The target is a lysozyme inhibitor LprI-like N-terminal domain-containing protein from Enterobacterales: MNKYFALMLAVSSLSTVVYADSSSEQGNYLKIKSEYAKADSELNNIYRQQILEYKNVGAEFYGQRESKDIYLKKSQIAWIKIRDADCDYETYESRTGTAFSSIYEQCLLDKTSERIKYLNENN

The starting design is a 74-residue minibinder: WLLERAKRLAGGPAGDYLLADFGKDPELAFKYFLRRAQSSLDEEFSRAVSALSEEEARELFRSYFRWVREERRQ

Co-folded model of the target and the binder:
């Protein structure tokens, strides 16, 4: 019987890390973390560009009282709240597991990527 | 030291533009900042922020938020 078993004594001092118990899981987390940081930066860029564009167009062009940037700001702030709540909800069962950090970060990445697509399509 | 590293989260002129817009919901802004700082690829910074007490983290956030809003005005 060829037992295979990664016996890791990766003992860092008092890791507050979530119970990741192998170096491959830590590597997976760092990869997802990197991808999320890039997506978050891209979303911020898109938001800035659209806010400035809508402020430049102003309200008068569409006969409106407020320019569209006012509504985009509200939408984005509400979206951050929903993203965080949904990721808390979706990852509930994994909170005590060793892969929780990766699962949560993947949730953030997926929803942030989806929001990028949404903002681009609705511009 | 921490503030100067935090400014790198902004990533150039487009940086933390959204964060500046959270002015009417400071708790959301703080949580958003903290998540970004703890997810930073700058591991030394990420670790230092994660080791702060809540009060220290809030003080860092206030300094960062003030800077972000000033940059946004320009």
């Amino acid at each position: 019987m060829n037992k295979y078993f990664a016996l890791m004594l990766a003992v860092s001092s008092l890791s507050t890390v979530v119970y990741a118990d192998s170096s491959s899981e830590q590597g997976n987390y760092l990869k997802i973390k990197s991808e999320y940081a890039k997506a978050d930066s891209e979303l911020n860029n898109i938001y800035r560009q659209q806010i400035l564009e809508y402020k430049n167009v102003g309200a008068e062009f569409y006969g409106q009282r407020e320019s569209k940037d006012i509504y985009l700001k509200k939408s984005q702030i509400a979206w951050i709240k929903i993203r965080d709540a949904d990721c808390d909800y979706e990852t509930y069962e994994s909170r005590t597991g060793t892969a929780f950090s990766s699962i949560y970060e993947q949730c953030l990445l997926d929803k942030t990527s989806e929001r990028i697509k949404y903002l681009n399509e609705n511009n | 030291w921490l503030l100067e590293r935090a400014k790198r989260l902004a990533g150039g002129p487009a940086g933390d533009y959204l964060l500046a817009d959270f002015g009417k919901d400071p708790e959301l802004a703080f949580k958003y900042f903290l998540r970004r700082a703890q997810s930073s690829l700058d591991e030394e910074f990420s670790r230092a922020v994660s080791a702060l007490s809540e009060e220290e983290a809030r003080e860092l956030f206030r300094s960062y938020f003030r800077w972000v809003r000033e940059e946004r005005r320009q």

The site is helical. Binder helix 2 lies against target Tyr47, Ile51, Ile77 and Ile80, while helix 3 meets a more polar surface containing target Asp40, Asp84 and Glu105. All structures and binding effects are computed, and would need confirming by experiment. Each mutant is made from the best binder so far, termed the template.

Ala14Ser/Leu41Glu alters two binder loop residues, which touch target Asn45 and Ser34 respectively. Following these changes, the complex is predicted to be more stable, and the mutant becomes the template. Ser14 only grazes Asn45, while Glu41 adds a hydrogen bond to Ser34. A carboxylate plausibly suits that hydroxyl better than leucine does, although neither change is tested alone.

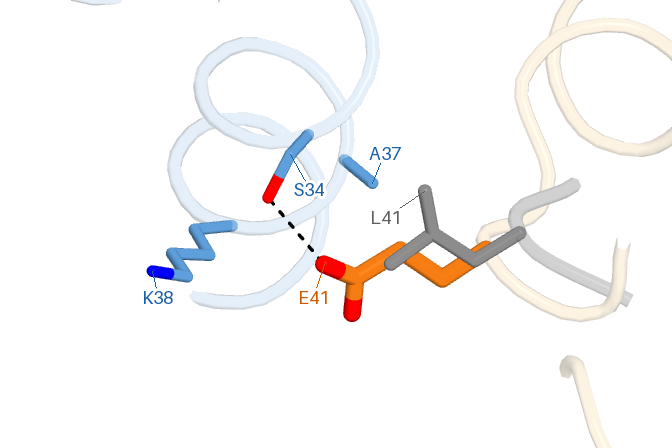
Leu41Glu, with the old side chain gray, the new one orange, and target Ser34, Ala37 and Lys38 blue. Throughout, dashed lines are the polar contacts of just the one model drawn; some don't hold up in repeat predictions, and the text doesn't count them.

Tyr17Ala/Phe22Val replaces a tyrosine lying against target Tyr47, Arg48 and Ile51, and a phenylalanine covering target Ile77 and Ile80. This mutant is expected to bind worse, so the template stands. Ala17 reaches only Arg48, and Val22 scarcely meets either isoleucine, suggesting that less nonpolar surface is buried.

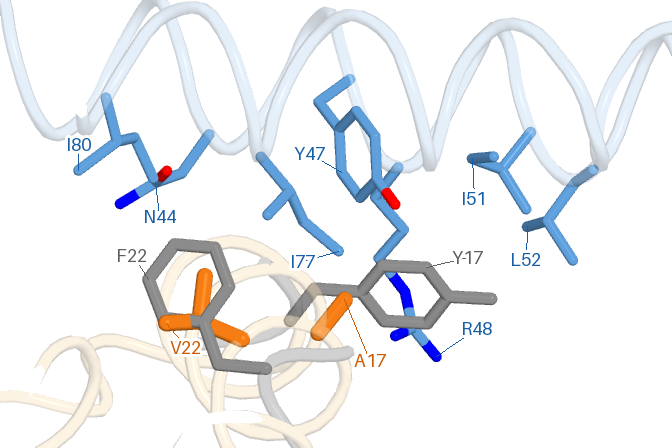
Tyr17Ala/Phe22Val beside target Tyr47, Arg48, Ile51, Ile77 and Ile80.

Asp21Leu/Tyr32Glu changes residues that hydrogen-bond to target Tyr47 and Asp40 respectively. With this pair, the binder's predicted grip is far worse, and the mutant is discarded. No reliable pose emerges, but leucine cannot make the first bond, and glutamate would probably repel Asp40.

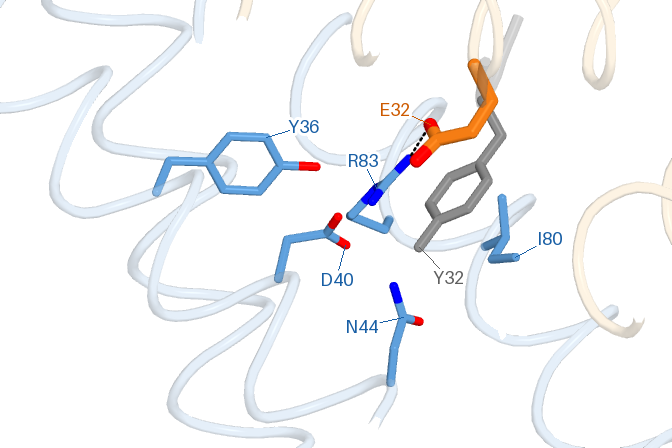
Tyr32Glu near target Asp40, Asn44 and Ile80.

Phe22Met/Arg35His exchanges the ring on target Ile77 and Ile80, and an arginine that in this template rests on target Tyr104 and Leu108. The computed effect on affinity is beneficial, and both changes are kept. Met22 contacts Ile80, His35 brushes target Arg83, Asp84 and Tyr104, and binder Lys31 now reaches Asp84. Methionine's flexibility may help, as may reduced positive charge near Arg83.

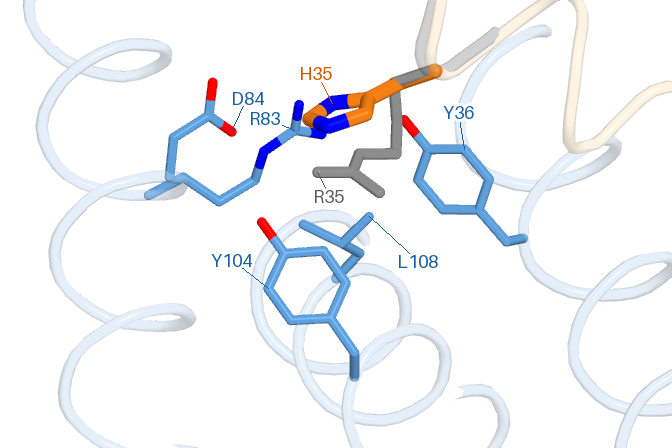
Arg35His among target Arg83, Asp84, Tyr104 and Leu108.

Tyr17Leu/Glu59Ala replaces the tyrosine now spanning target Tyr47, Arg48, Ile51 and Leu52, and a glutamate without a regular target partner. The modelled complex is about equally stable, and the template is unchanged. Leu17 keeps all those contacts except Leu52, so an aliphatic side chain appears adequate here.

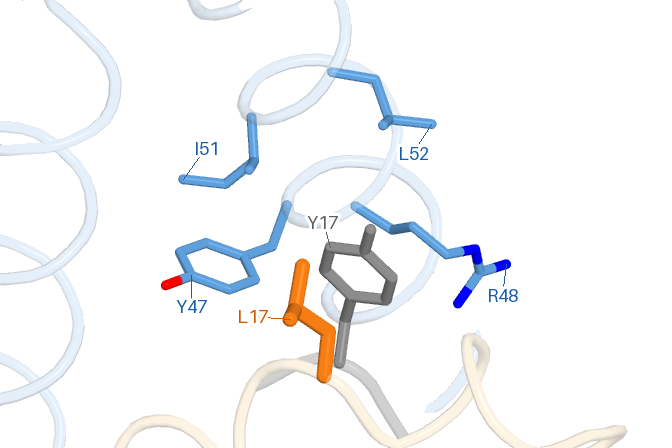
Tyr17Leu against target Tyr47, Arg48, Ile51 and Leu52.

Tyr17Leu/Arg69Glu changes the same tyrosine together with a helix 5 arginine that has no lasting target contact. This interface is predicted to bind better, and the mutant becomes the template. Leu17 again meets target Tyr47, Arg48 and Ile51, while Glu69 finds no partner. Comparison with the previous mutant points to the helix 5 changes, but the contacts do not explain the difference.

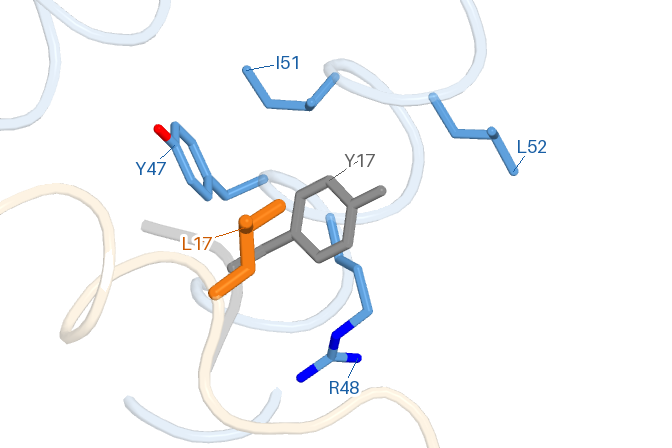
Tyr17Leu with target Tyr47, Arg48, Ile51 and Leu52.

Leu17Glu/Glu71Lys alters that leucine and another helix 5 residue lacking a consistent target contact. The binder is computed to grip far worse, and neither change is retained. Glu17 still touches target Tyr47 and Arg48 but loses Ile51, and Lys71 stays unengaged. Placing charge on this largely nonpolar patch probably costs more than Arg48 can repay.

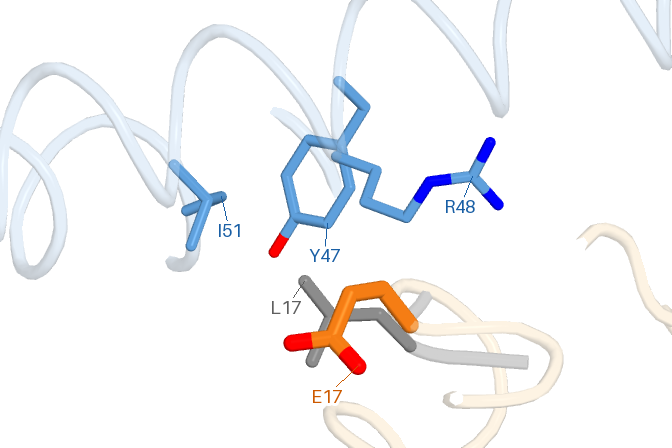
Leu17Glu beside target Tyr47, Arg48 and Ile51.

Met22Tyr/Lys31Tyr replaces the methionine on target Ile80 and a lysine that lies along target Asp84 and forms a salt bridge with Asp88. The predicted effect on affinity is strongly detrimental, so the template stands. The binder cannot be placed with confidence. Loss of the salt bridge and crowding by the rings are both possible causes.

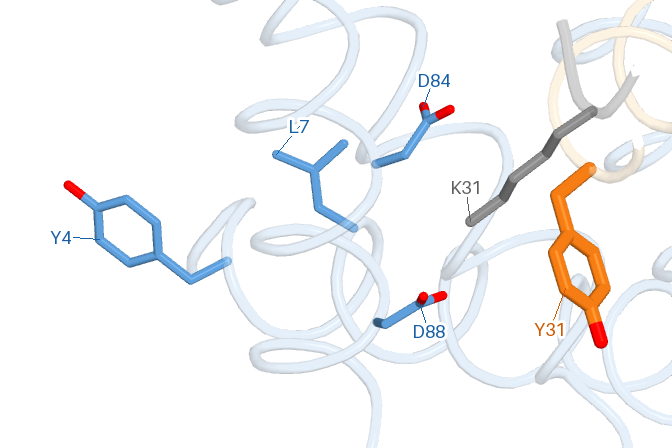
Lys31Tyr near target Asp84 and Asp88.

Gly15Trp/Met22Ser changes a loop glycine that skims target Arg48, and the methionine on target Ile80. The complex is expected to be far less stable, and the mutant is set aside. Its pose is uncertain, but tryptophan may not fit where glycine did, and serine offers little nonpolar surface to Ile80.

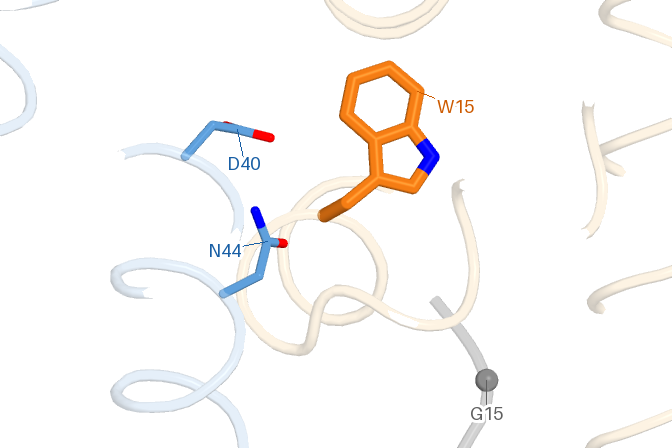
Gly15Trp laid onto the template's pose, with target Asp40 and Asn44.

Lys31Tyr/Ser50Lys alters the lysine paired with target Asp88 and a helix 4 serine with no persistent target contact. This mutant is predicted to bind far worse and is dropped. It has no dependable pose. Both mutants carrying Tyr31 fare alike, which implicates the lost salt bridge without isolating it.

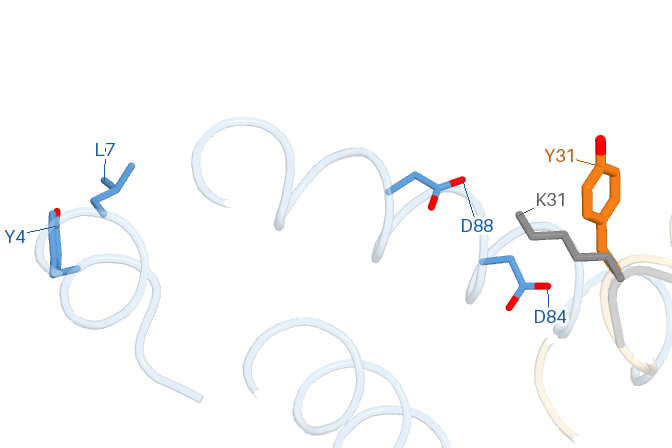
Lys31Tyr with target Tyr4, Leu7, Asp84 and Asp88.

Trp1Met/Glu43Arg replaces the N-terminal residue, which has no regular target partner, and a glutamate salt-bridged to target Lys33. The modelled binder grips better, and both changes enter the template. Met1 remains unengaged, while Arg43 sits near the like-charged Lys33. That lysine loses a hydrogen bond with binder Ser46 and gains a backbone hydrogen bond with binder Gln38. The rearrangement may compensate, but the contacts do not readily explain the gain.

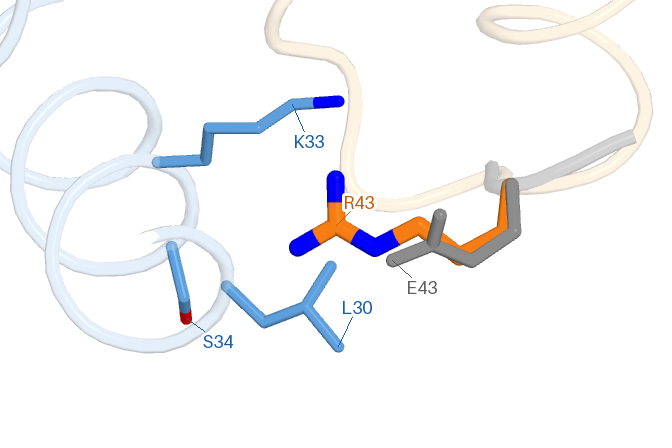
Glu43Arg beside target Leu30, Lys33 and Ser34.

Leu18Ile/His35Phe changes a leucine set among target Asn44, Tyr47 and Gln76, and the histidine now touching target Leu108. The expected effect on affinity is severely detrimental, and the template is retained. No trustworthy pose is found. Isoleucine's branching near the backbone may fit poorly, or phenylalanine may be ill suited to the charged surroundings.

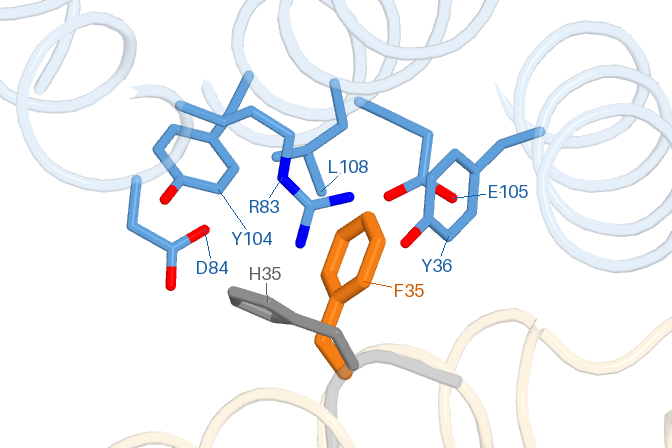
His35Phe laid onto the template's pose, with target Arg83, Asp84, Glu105 and Leu108.

Met22Phe/Arg43Asp alters the binder residues next to target Ile80 and Lys33 respectively. Following these changes, the computed complex is far less stable, and the mutant is rejected. Phe22 covers both target Ile77 and Ile80, Asp43 hardly reaches Lys33, and binder Gln38 loses its bond to that lysine. Binder His35 and Ser46 gain hydrogen bonds to the target, however, so the contacts leave this large loss unexplained.

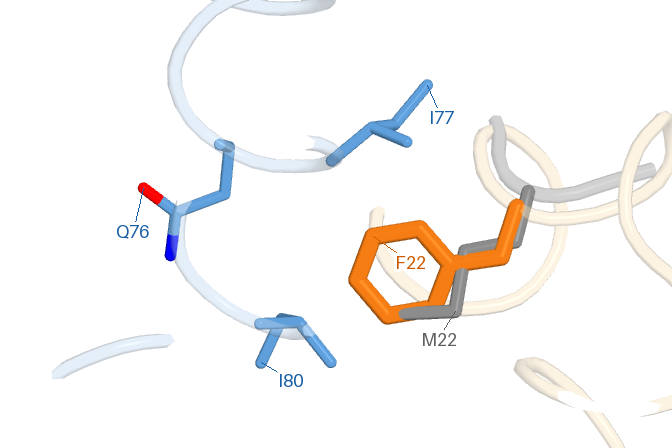
Met22Phe against target Gln76, Ile77 and Ile80.

Leu18Arg/Met22Val replaces the leucine on target Asn44, Tyr47 and Gln76, and the methionine on target Ile80. The interface is predicted to bind far worse, leaving the template in place. The pose is unresolved, but arginine would probably bury a charge, and valine may be too short to cover Ile80.

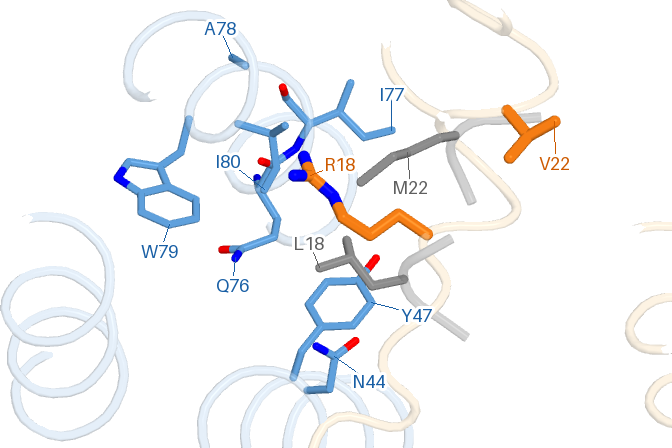
Leu18Arg/Met22Val laid onto the template's pose, with target Asn44, Tyr47, Gln76 and Ile80.

Leu17Phe/Arg43Glu changes the leucine on target Tyr47, Arg48 and Ile51, and the arginine near target Lys33. With this pair, the binder is expected to grip worse, and neither change is kept. Phe17 adds contact with target Leu52, and Glu43 restores the salt bridge, so the new contacts do not account for the loss. The result fits a preference for arginine over acidic residues at binder position 43, although that position never changes alone.

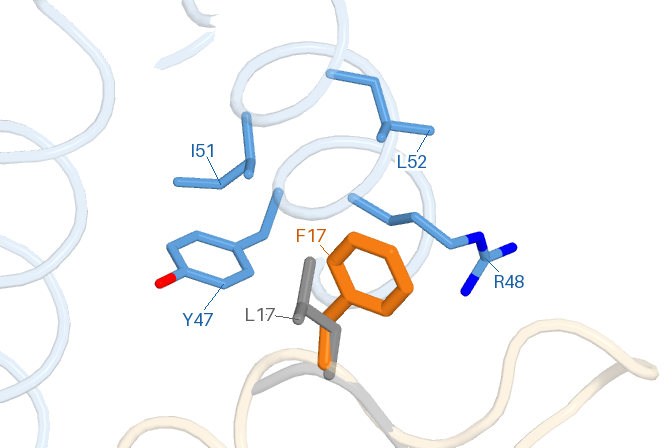
Leu17Phe beside target Tyr47, Arg48, Ile51 and Leu52.

Met22Arg/Tyr32His replaces two residues resting on target Ile80, of which the tyrosine also hydrogen-bonds to target Asp40 and Asn44. The modelled effect on affinity is strongly detrimental, and the template stands. No convincing pose results. Arginine probably suits the isoleucine poorly, and histidine may be too short to preserve the tyrosine's bonds.

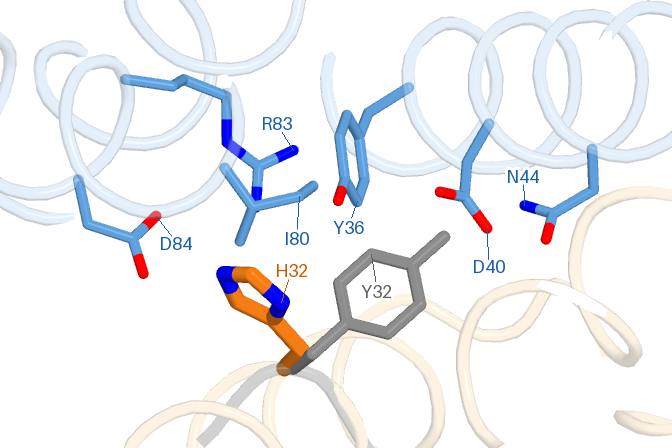
Tyr32His laid onto the template's pose, with target Asp40, Asn44 and Ile80.

The best design, predicted to bind far better than the start and with a confidently modelled interface, carries Trp1Met/Ala14Ser/Tyr17Leu/Phe22Met/Arg35His/Leu41Glu/Glu43Arg/Arg69Glu: MLLERAKRLAGGPSGDLLLADMGKDPELAFKYFLHRAQSSEDREFSRAVSALSEEEARELFRSYFRWVEEERRQ

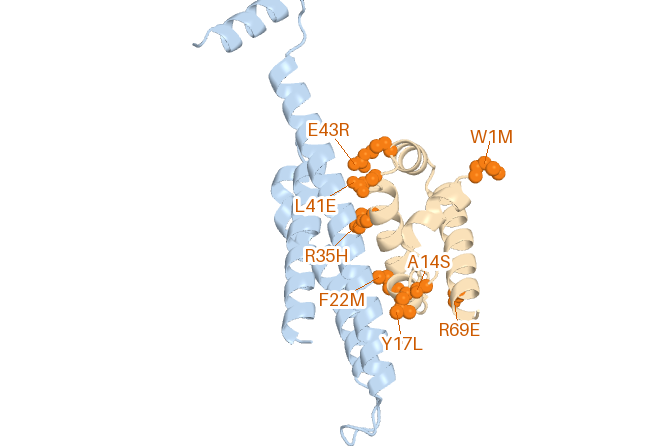
The final complex, with the target pale blue, the binder pale orange and side chains that differ from the start as orange spheres.

Because the changes come in pairs, individual preferences remain inferences. The predictions favor medium-sized nonpolar side chains along binder helix 2: Leu17 against target Tyr47 and Ile51, Leu18 against target Asn44, Tyr47 and Gln76, and Met22 on target Ile80. Around these, they favor polar pairings of binder Asp21 with target Tyr47, binder Tyr32 with target Asp40 and Asn44, and binder Lys31 with target Asp88. Binder His35, Glu41 and Arg43 each accompany a predicted gain.

The predictions disfavor charge at binder positions 17, 18 and 22, small residues at 17 and 22, a bulky replacement for Gly15, and loss of the polar pairings at 21, 31 and 32. Nor do they necessarily reward added contacts, since mutants combining a larger ring on helix 2 with an acidic residue facing target Lys33 are expected to bind worse.